The target, probable maleylacetoacetate isomerase 2 from Drosophila melanogaster: MSTNLCPNASSSDIQPILYSYWRSSCSWRVRIAMNLKEIPYDIKPISLIKSGGEQHCNEYREVNPMEQVPALQIDGHTLIESVAIMHYLEETRPQRPLLPQDVHKRAKVREIVEIICSGIQPLQNLIVLIHVGEEKKKEWAQHWITRGFRAVEKALSTSAGKYCVGDEISMADCCLVPQVFNARRFHVDLRPYPIILRIDRELESNPAFRAAHPSNQPDCPPELPNK

The starting design, a 90-residue minibinder: RRRRRLTREEAKVAYIILRLSVEFDLEDRSPEDLDEIERSMSDYSPEARRFARRFLRRFKRASKAERRRMLRRLDRRARRLLGFYGSYRR

Predicted complex (target, then binder):
Amino acid sequence: MSTNLCPNASSSDIQPILYSYWRSSCSWRVRIAMNLKEIPYDIKPISLIKSGGEQHCNEYREVNPMEQVPALQIDGHTLIESVAIMHYLEETRPQRPLLPQDVHKRAKVREIVEIICSGIQPLQNLIVLIHVGEEKKKEWAQHWITRGFRAVEKALSTSAGKYCVGDEISMADCCLVPQVFNARRFHVDLRPYPIILRIDRELESNPAFRAAHPSNQPDCPPELPNK
Amino acid sequence: RRRRRLTREEAKVAYIILRLSVEFDLEDRSPEDLDEIERSMSDYSPEARRFARRFLRRFKRASKAERRRMLRRLDRRARRLLGFYGSYRR
């Protein structure tokens, strides 16, 4: 009898794993960044319902103590927080940079990222909107998005070229597109923000952005209106 | 007016429904989506499943405006529980 049967757990099966929810703005940022850098990865969807919400179960808490998405398993590490993840990718995969070489442009990219990721989006996090309540959550979201987009639009008036900062796609574009989608979800009037709208439209046809779109994720429900 | 308090099992369902209102735009979901949500609760207790079924069956037949009212009412009812939203993770 032959004894040459070997179990093969190939290390080539250890591709980065992104724990994701299809409509999460923060998960979307990381999908865009990984697509732009041409990093192959697997999506592991997190159910909001099963077991009372899989992000709250013991297994997921070991992955992310914040009990949120995204979390990225890459290079033998588990990383959390979308902006921290994007900077890790920038430092470890520099071939397709998302930060410009010029330090002044780089600072401008970071300013726009921080306005969105510290000043706008956290106020629409699940925990916050649940706390605000069903009656007030839309008005709350509209208020903070409108306030923040005024600042983003003003920053873009001096920084923008084809994209948020000049003519190269940056980390700022990775954060802007998900925030515009969120603004539309909450029915924010975007007509006062023509630069934001132009850049969002410009990026719509980009393959990396299109592939990262919520409607193209494996956990997106079928037959969504306005796909 | 007197209203029956949500039991602990009913509160678990209320939490999920209110999260889906945020994360899934529950008021816009098709009957098929709402059926799938109910089926996804198969590992909940019988009491929780009965509450979910009753709520989702009414929700499925309701207009968008009535769905919003149902969610607001559920939210107000859930807030009467001792620290429901302030300690739901503890």
């Amino acid at each position: 009898m032959s004894t040459n049967l070997c179990p093969n757990a190939s290390s080539s099966d250890i591709q980065p794993i992104l724990y994701s929810y299809w409509r999460s703005s923060c998960s979307w940022r990381v999908r865009i960044a990984m697509n732009l850098k041409e990093i192959p990865y697997d999506i592991k969807p997190i159910s909001l319902i099963k077991s009372g919400g899989e992000q709250h179960c013991n297994e997921y808490r070991e992955v992310n103590p914040m009990e949120q998405v995204p979390a990225l398993q890459i290079d033998g590490h588990t990383l959390i927080e979308s902006v921290a993840i994007m900077h890790y990718l920038e430092e470890t995969r520099p071939q397709r940079p998302l930060l410009p070489q010029d330090v002044h442009k780089r600072a401008k990219v970071r300013e726009i990222v921080e306005i969105i990721c510290s000043g706008i989006q956290p106020l629409q996090n699940l925990i916050v909107l649940i706390h605000v309540g069903e009656e007030k959550k839309k008005e709350w979201a509209q208020h903070w998005i409108t306030r923040g987009f005024r600042a983003v639009e003003k920053a873009l008036s001096t920084s923008a070229g084809k994209y948020c900062v000049g003519d190269e796609i940056s980390m700022a574009d990775c954060c802007l597109v998900p925030q515009v989608f969120n603004a539309r979800r909450f029915h924010v009037d975007l007509r006062p923000y023509p630069i934001i709208l132009r850049i969002d439209r410009e990026l719509e046809s980009n393959p990396a952005f299109r592939a990262a779109h919520p409607s193209n994720q494996p956990d997106c429900p079928p037959e969504l209106p306005n796909k | 007016r007197r209203r029956r308090r949500l039991t602990r099992e009913e509160a678990k369902v209320a939490y999920i429904i209110l999260r889906l209102s945020v994360e899934f735009d529950l008021e816009d979901r098709s009957p098929e989506d709402l059926d799938e949500i109910e089926r996804s609760m198969s590992d909940y207790s019988p009491e929780a499943r009965r509450f979910a079924r009753r709520f989702l069956r009414r929700f499925k037949r309701a207009s968008k405006a009535e769905r919003r009212r149902m969610l607001r009412r559920l939210d107000r009812r859930a807030r009467r529980l001792l620290g429901f939203y302030g300690s739901y993770r503890r």

The binder's first helix lay between a target loop bearing L48 and I49 and a target helix bearing L126, L129 and I130. The loop after it reached target R23 and R185, the second helix touched target I49, and the fourth faced target E134 and E135. All structures and outcomes here were computed; none was measured.

Round 1 changed D to Q at position 25 and Y to T at position 44, and predicted affinity was lower. Binder D25 had formed salt bridges with target R23 and R185, whereas neutral glutamine only hydrogen-bonded to the latter's backbone. The short threonine lost the tyrosine's bond to the backbone of target I49. Either loss could have mattered, and the starting design remained the running best.

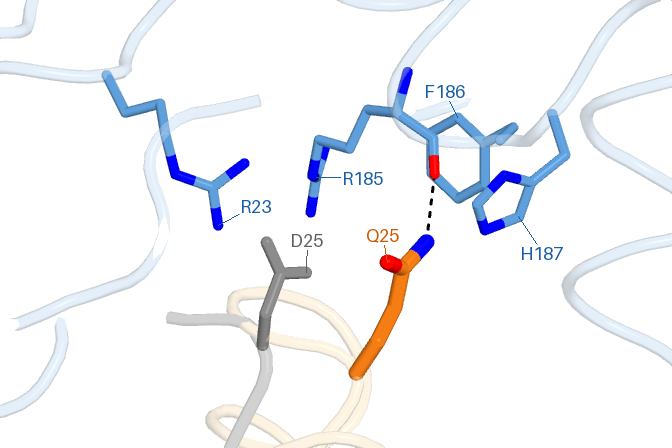
D to Q at position 25 near target R23 and R185, with the old side chain gray, the new one orange and target residues blue. These views use one predicted model apiece and draw its polar contacts as dashes; the text follows the consensus of the predictions, so the two can differ.

Round 2 combined L to W at position 20, E to K at position 23 and S to V at position 40, for a large predicted loss. Between them, the original residues had touched target Y21, L48, I49 and L126. The variant could not be placed reliably, so added bulk and a reversed charge near the target's arginines were only possible causes.

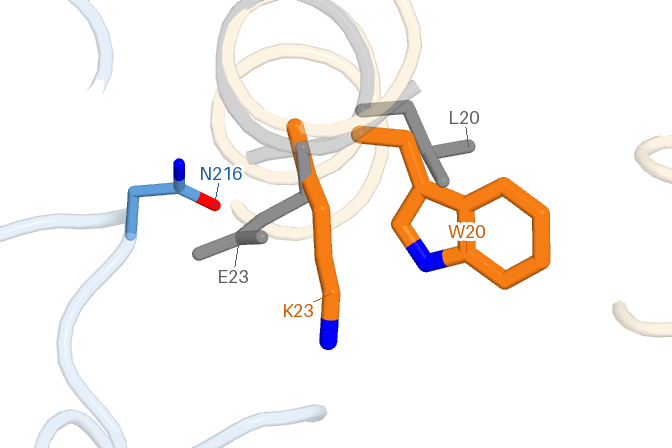
E to K at position 23 and L to W at position 20, with the old binder laid onto the new pose and target N216 drawn.

In round 3, R to Q at position 19 was predicted to strengthen binding. The arginine had hydrogen-bonded to target H56 and lain against L126 and I130; glutamine bonded to target Q55 and stayed against L126. An uncharged side chain may have suited this partly hydrophobic surface better. This design became the running best.

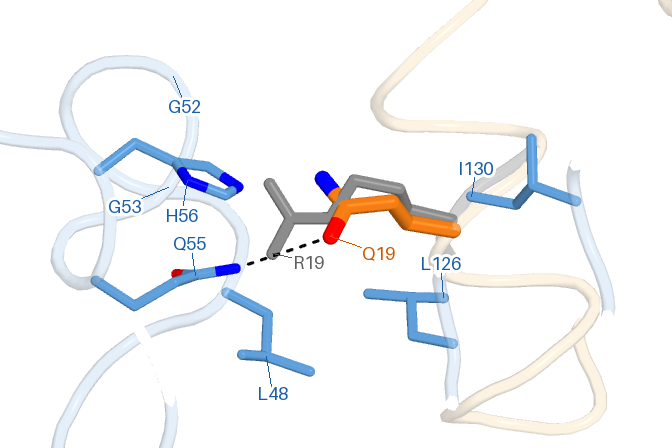
R to Q at position 19, with target Q55, H56, L126 and I130.

Round 4, V to D at position 22, was expected to reduce affinity sharply. The valine had nestled against target L126 and L129 while its backbone bonded to target R185. With aspartate, no dependable binding arrangement emerged, plausibly because a carboxylate is costly to strip of water beside leucines.

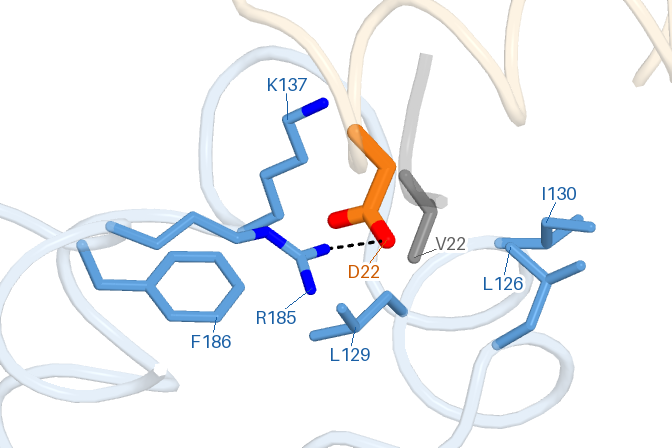
V to D at position 22, with target L126, L129 and R185.

Round 5 paired E to L at position 23 with D to R at position 75 and gave a predicted loss. Leucine kept contact with target L126 but not L48. Arginine formed a salt bridge with target E134 in place of the aspartate's bond to its backbone, while binder L18 and S21 lost contacts with that glutamate. The new charge pair apparently did not offset the disruption.

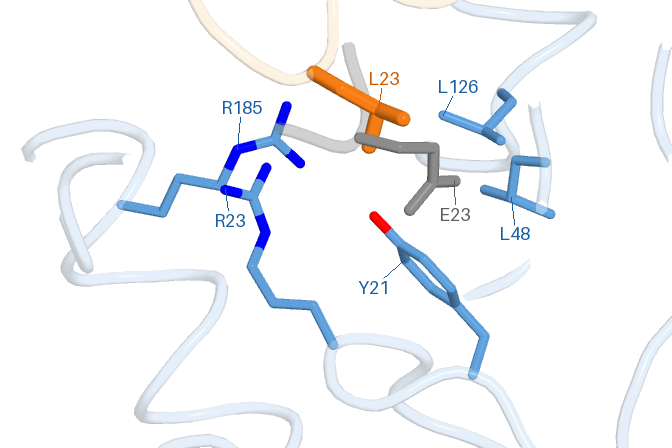
E to L at position 23, with target R23, L48 and L126.

Round 6 changed S to E at position 40, and predicted affinity was higher. Serine had touched only target I49. The longer glutamate also hydrogen-bonded to target S47 and lay against K50, whose positive charge may have favored an acid nearby. The change was carried forward.

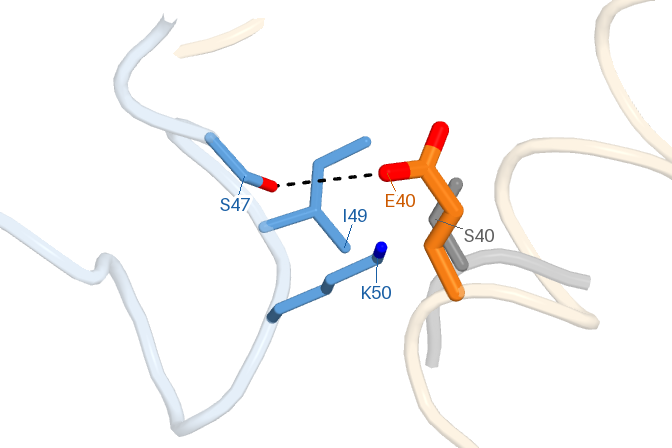
S to E at position 40, beside target S47, I49 and K50.

Round 7 brought E to R at position 32, D to A at position 33 and S to P at position 87, together a predicted gain. Arginine made a new salt bridge with target E223, and alanine removed a negative charge close to that same acid. Proline added a nonpolar contact with target I127. Better charge matching was a reasonable explanation, though no change was tested alone. All three joined the running best.

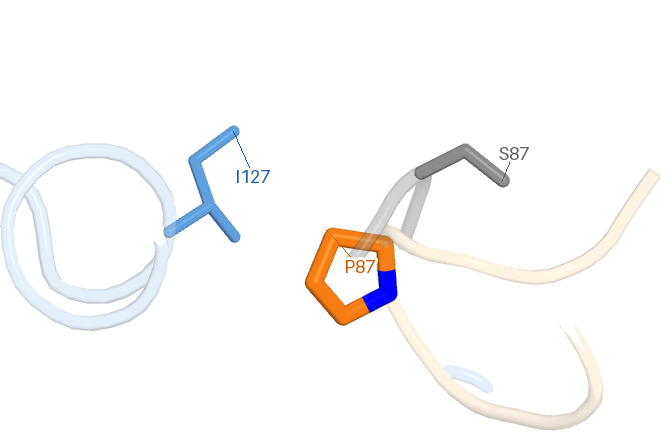
S to P at position 87, beside target I127.

Round 8 tried Q to A at position 19 with E to S at position 40, leaving predicted affinity about the same. Alanine still touched target L126 but gave up hydrogen bonds to target Q55 and the L48 backbone. Serine, like glutamate by this stage, touched only target I49. Neither longer side chain seemed essential in this background, though the running best kept both.

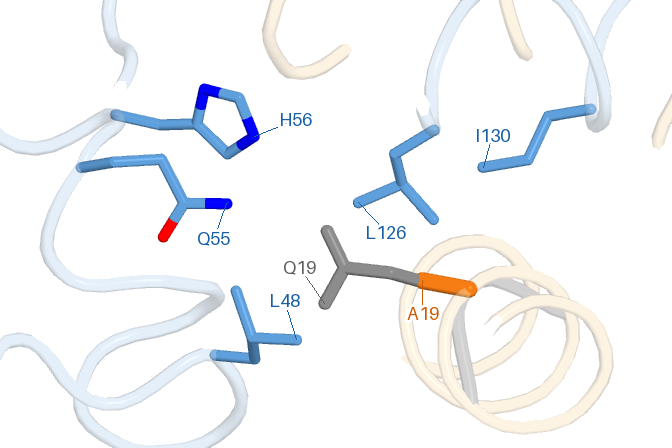
Q to A at position 19, with target L48, Q55 and L126.

In round 9, E to L at position 40, Y to N at position 44 and D to N at position 75 were predicted to weaken binding. Leucine only grazed target I49 and K50, and binder N44 lost the tyrosine's hold on target I49. Binder N75 bonded to the backbone of target I130 instead of E134. The whole binder also shifted, making the loss hard to assign.

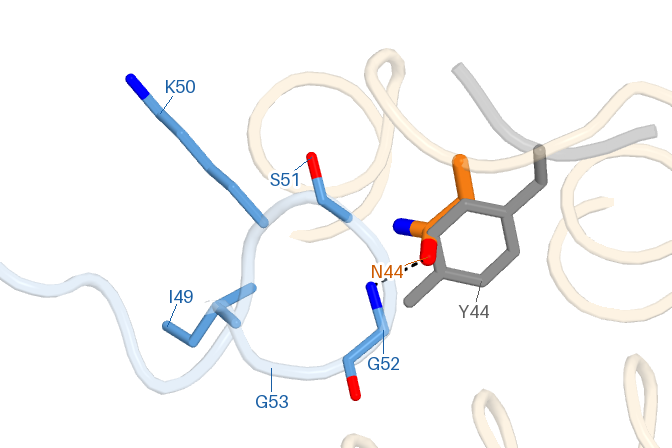
Y to N at position 44, along the target loop from I49 to G53.

Round 10, E to Q at position 23, made no appreciable difference to predicted affinity. The glutamate's salt bridge with target R23 and hydrogen bond to target Y21 disappeared, but glutamine rested against target Y21, L48 and L126. Binder D25 took over the salt bridge, perhaps compensating. The glutamate was retained.

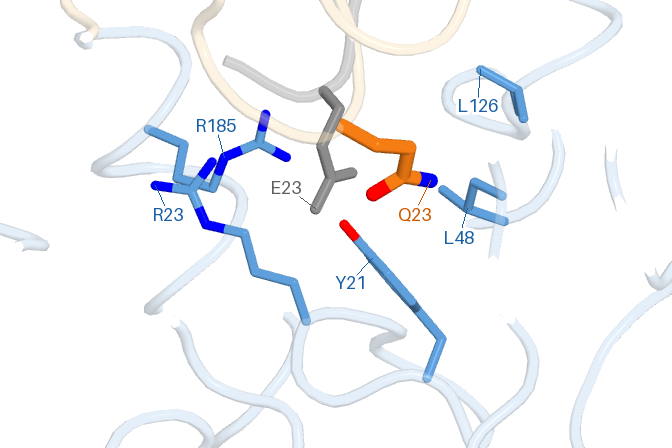
E to Q at position 23, with target Y21, R23, L48 and L126.

Round 11 introduced Q to F at position 19, E to F at position 23 and M to F at position 41, and predicted affinity was far lower. The first two rings both met target L126, and the third touched target I49 as methionine had. Gone were the hydrogen bonds to target Q55 and Y21 and the salt bridge with target R23. Since similar losses had been tolerated in rounds 8 and 10, crowding by the rings seemed a likelier cause.

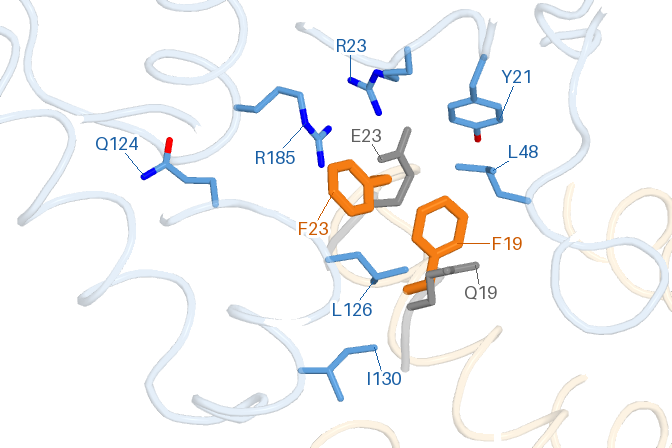
Q to F at position 19 and E to F at position 23, with target Y21, R23, L48 and L126.

Round 12 changed I to F at position 16 and Y to T at position 88, a pair expected to reduce affinity. Phenylalanine kept the isoleucine's contact with target I49 but not G52, and threonine lost the tyrosine's contact with target I130. The binder moved on the target, possibly to accommodate the new ring.

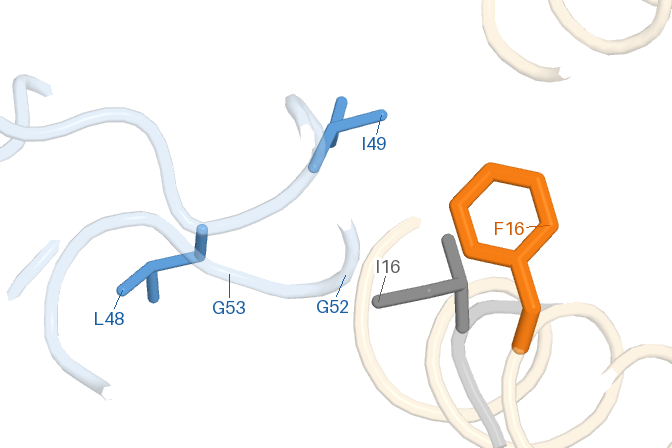
I to F at position 16, beside target I49 and G52.

With R to Q at position 29 in round 13, predicted affinity was essentially unchanged. Arginine had only brushed target L224 and K227, while glutamine touched target P225 and bonded to the K227 backbone. Extra contacts at the very end of the target chain appeared to add little, and the change was not kept.

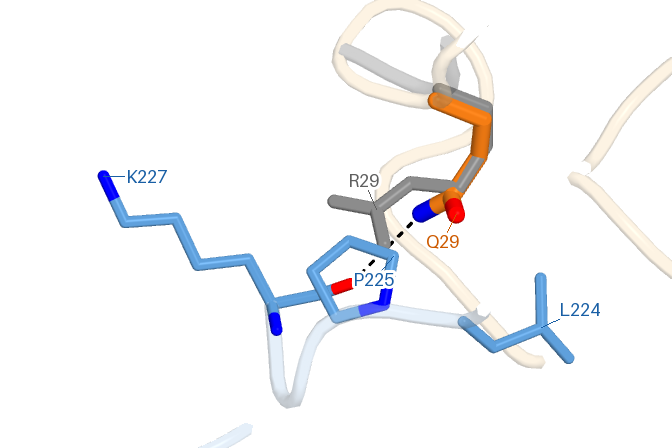
R to Q at position 29, with target L224, P225 and K227.

Round 14, L to T at position 71, produced a predicted loss. Threonine touched target E134 as leucine had, and even added a hydrogen bond, so the local contacts did not explain the result. Farther away, binder E23 and F24 lost packing against target R23, and binder F24 also left target W22.

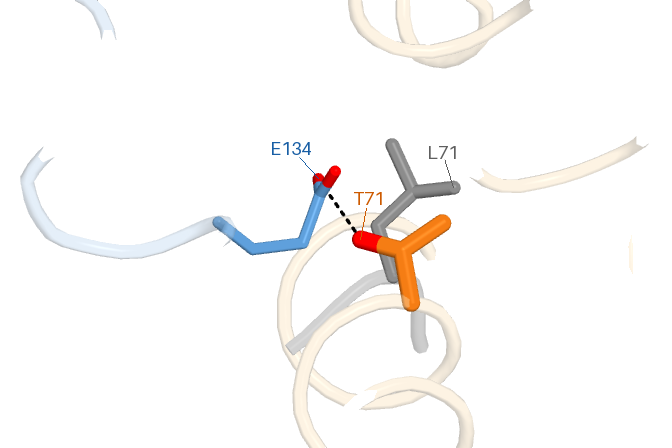
L to T at position 71, beside target E134.

Round 15 combined Y to K at position 15, I to M at position 16 and M to F at position 41, and was predicted to weaken binding. The tyrosine had hydrogen-bonded to target H56 and leaned on both it and target I130; lysine found no lasting partner. Both other positions still touched target I49, which made the missing tyrosine a suspect, though an unproven one.

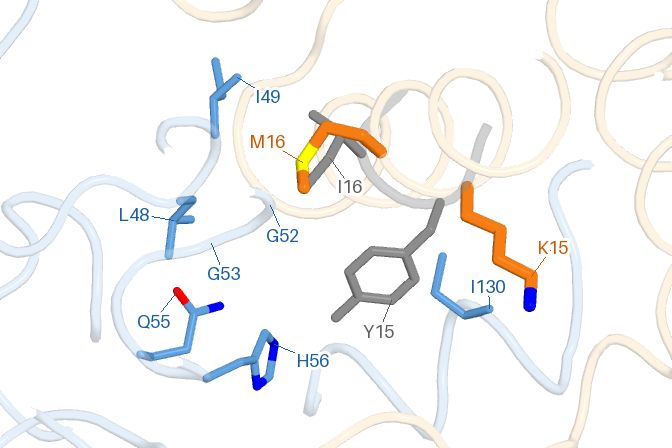
Y to K at position 15 and I to M at position 16, with target I49, G52, H56 and I130.

In round 16, Q to M at position 19 and E to F at position 36 were expected to enhance affinity slightly. Methionine traded the glutamine's hydrogen bonds for a flexible, nonpolar fit against target L48, L126 and I130. Phenylalanine covered target P221, E223 and L224, where glutamate had made no stable contact. Either could have helped, and both entered the running best.

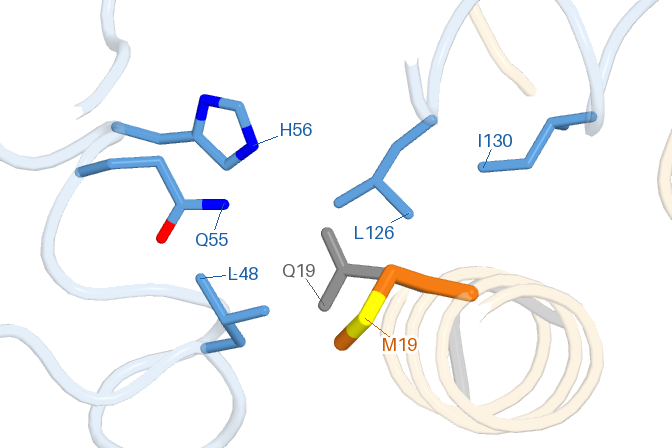
Q to M at position 19, with target L48, Q55, L126 and I130.

Round 17 changed E to L at position 23, D to R at position 75 and Y to R at position 85, and predicted affinity was lower. Leucine preserved the backbone hydrogen bonds but lost the salt bridge with target R23. Binder R75 bonded to the backbone of target I130 and H131 instead of E134, and neither residue at position 85 engaged the target. As in round 5, binder L18 came away from target E134.

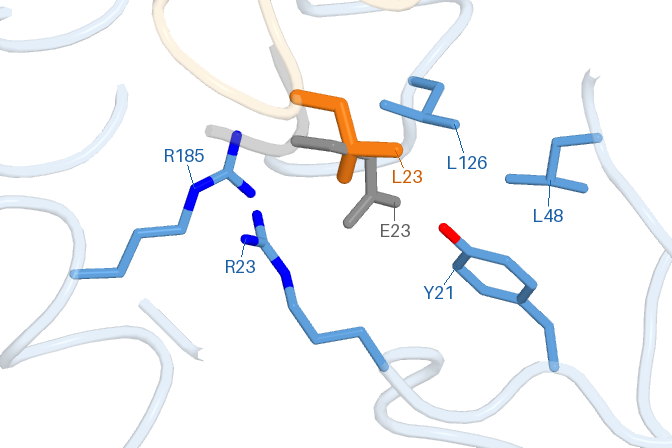
E to L at position 23, with target Y21, R23, L126 and R185.

Round 18 made D to E at position 25, L to N at position 71 and R to L at position 90, for a predicted loss. Despite its identical charge, the longer glutamate lost the salt bridge with target R185, keeping only the bond to target H187. The backbones of binder S21 and V22 also released target R185, suggesting sensitivity to geometry there. Position 71 still touched target E134, and position 90 remained without a partner.

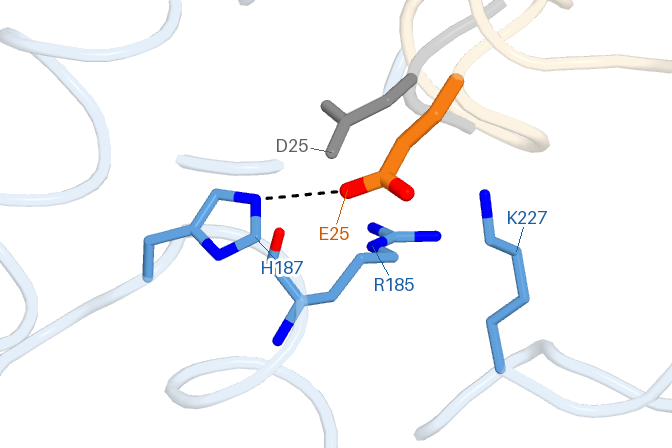
D to E at position 25, with target R185 and H187.

In round 19, V to L at position 22 was predicted to weaken binding slightly. Leucine held target L129 and reached K137 and F186 but lost L126, while the backbone of binder S21 lost its bonds to target K137 and R185. The larger side chain may have nudged the end of the helix out of place.

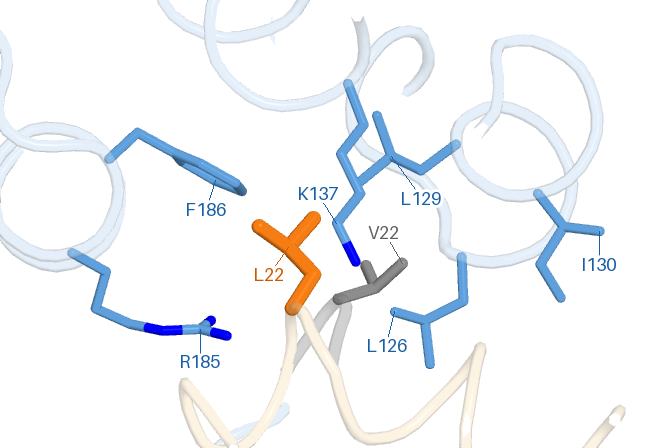
V to L at position 22, with target L126, L129, K137 and F186.

The best design overall came from round 16: RRRRRLTREEAKVAYIILMLSVEFDLEDRSPRALDFIEREMSDYSPEARRFARRFLRRFKRASKAERRRMLRRLDRRARRLLGFYGPYRR

Its predicted affinity was far higher than the starting design's, and its interface was modelled with confidence. It carried R to M at position 19, E to R at position 32, D to A at position 33, E to F at position 36, S to E at position 40 and S to P at position 87.

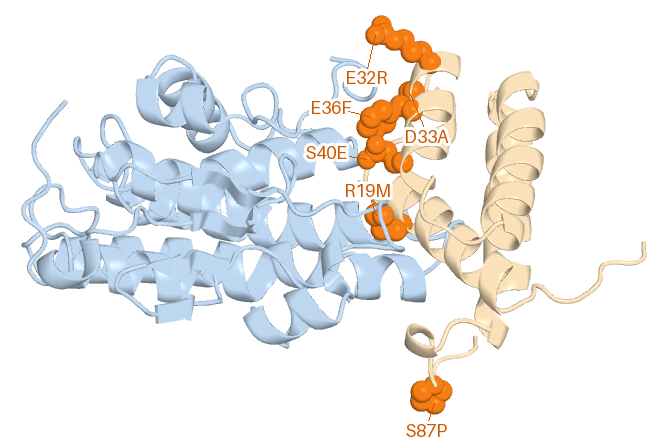
The final complex, with the target pale blue, the binder pale orange and side chains that differ from the start as orange spheres.

Taken together, the predictions favored a first helix with moderately sized nonpolar side chains: binder I16 and L20 against target I49, and binder V22 against target L126 and L129. Position 19 did better with uncharged glutamine than with arginine, and also accommodated methionine. Near the end of that helix, the best design offered backbone hydrogen bonds and the acids E23 and D25 to target R23 and R185, although glutamine served about equally at position 23.

Around this core, largely on the evidence of grouped changes, the predictions favored tyrosines at positions 15 and 44 for target H56 and the I49 loop, and binder L71 and D75 against target E134. Near target E223 they preferred arginine, alanine and phenylalanine to acids at positions 32, 33 and 36, while glutamate at position 40 helped when introduced but later seemed dispensable. They most strongly disfavored aspartate at position 22, several new aromatic rings at once in the core, and tryptophan at position 20 combined with lysine at 23 and valine at 40.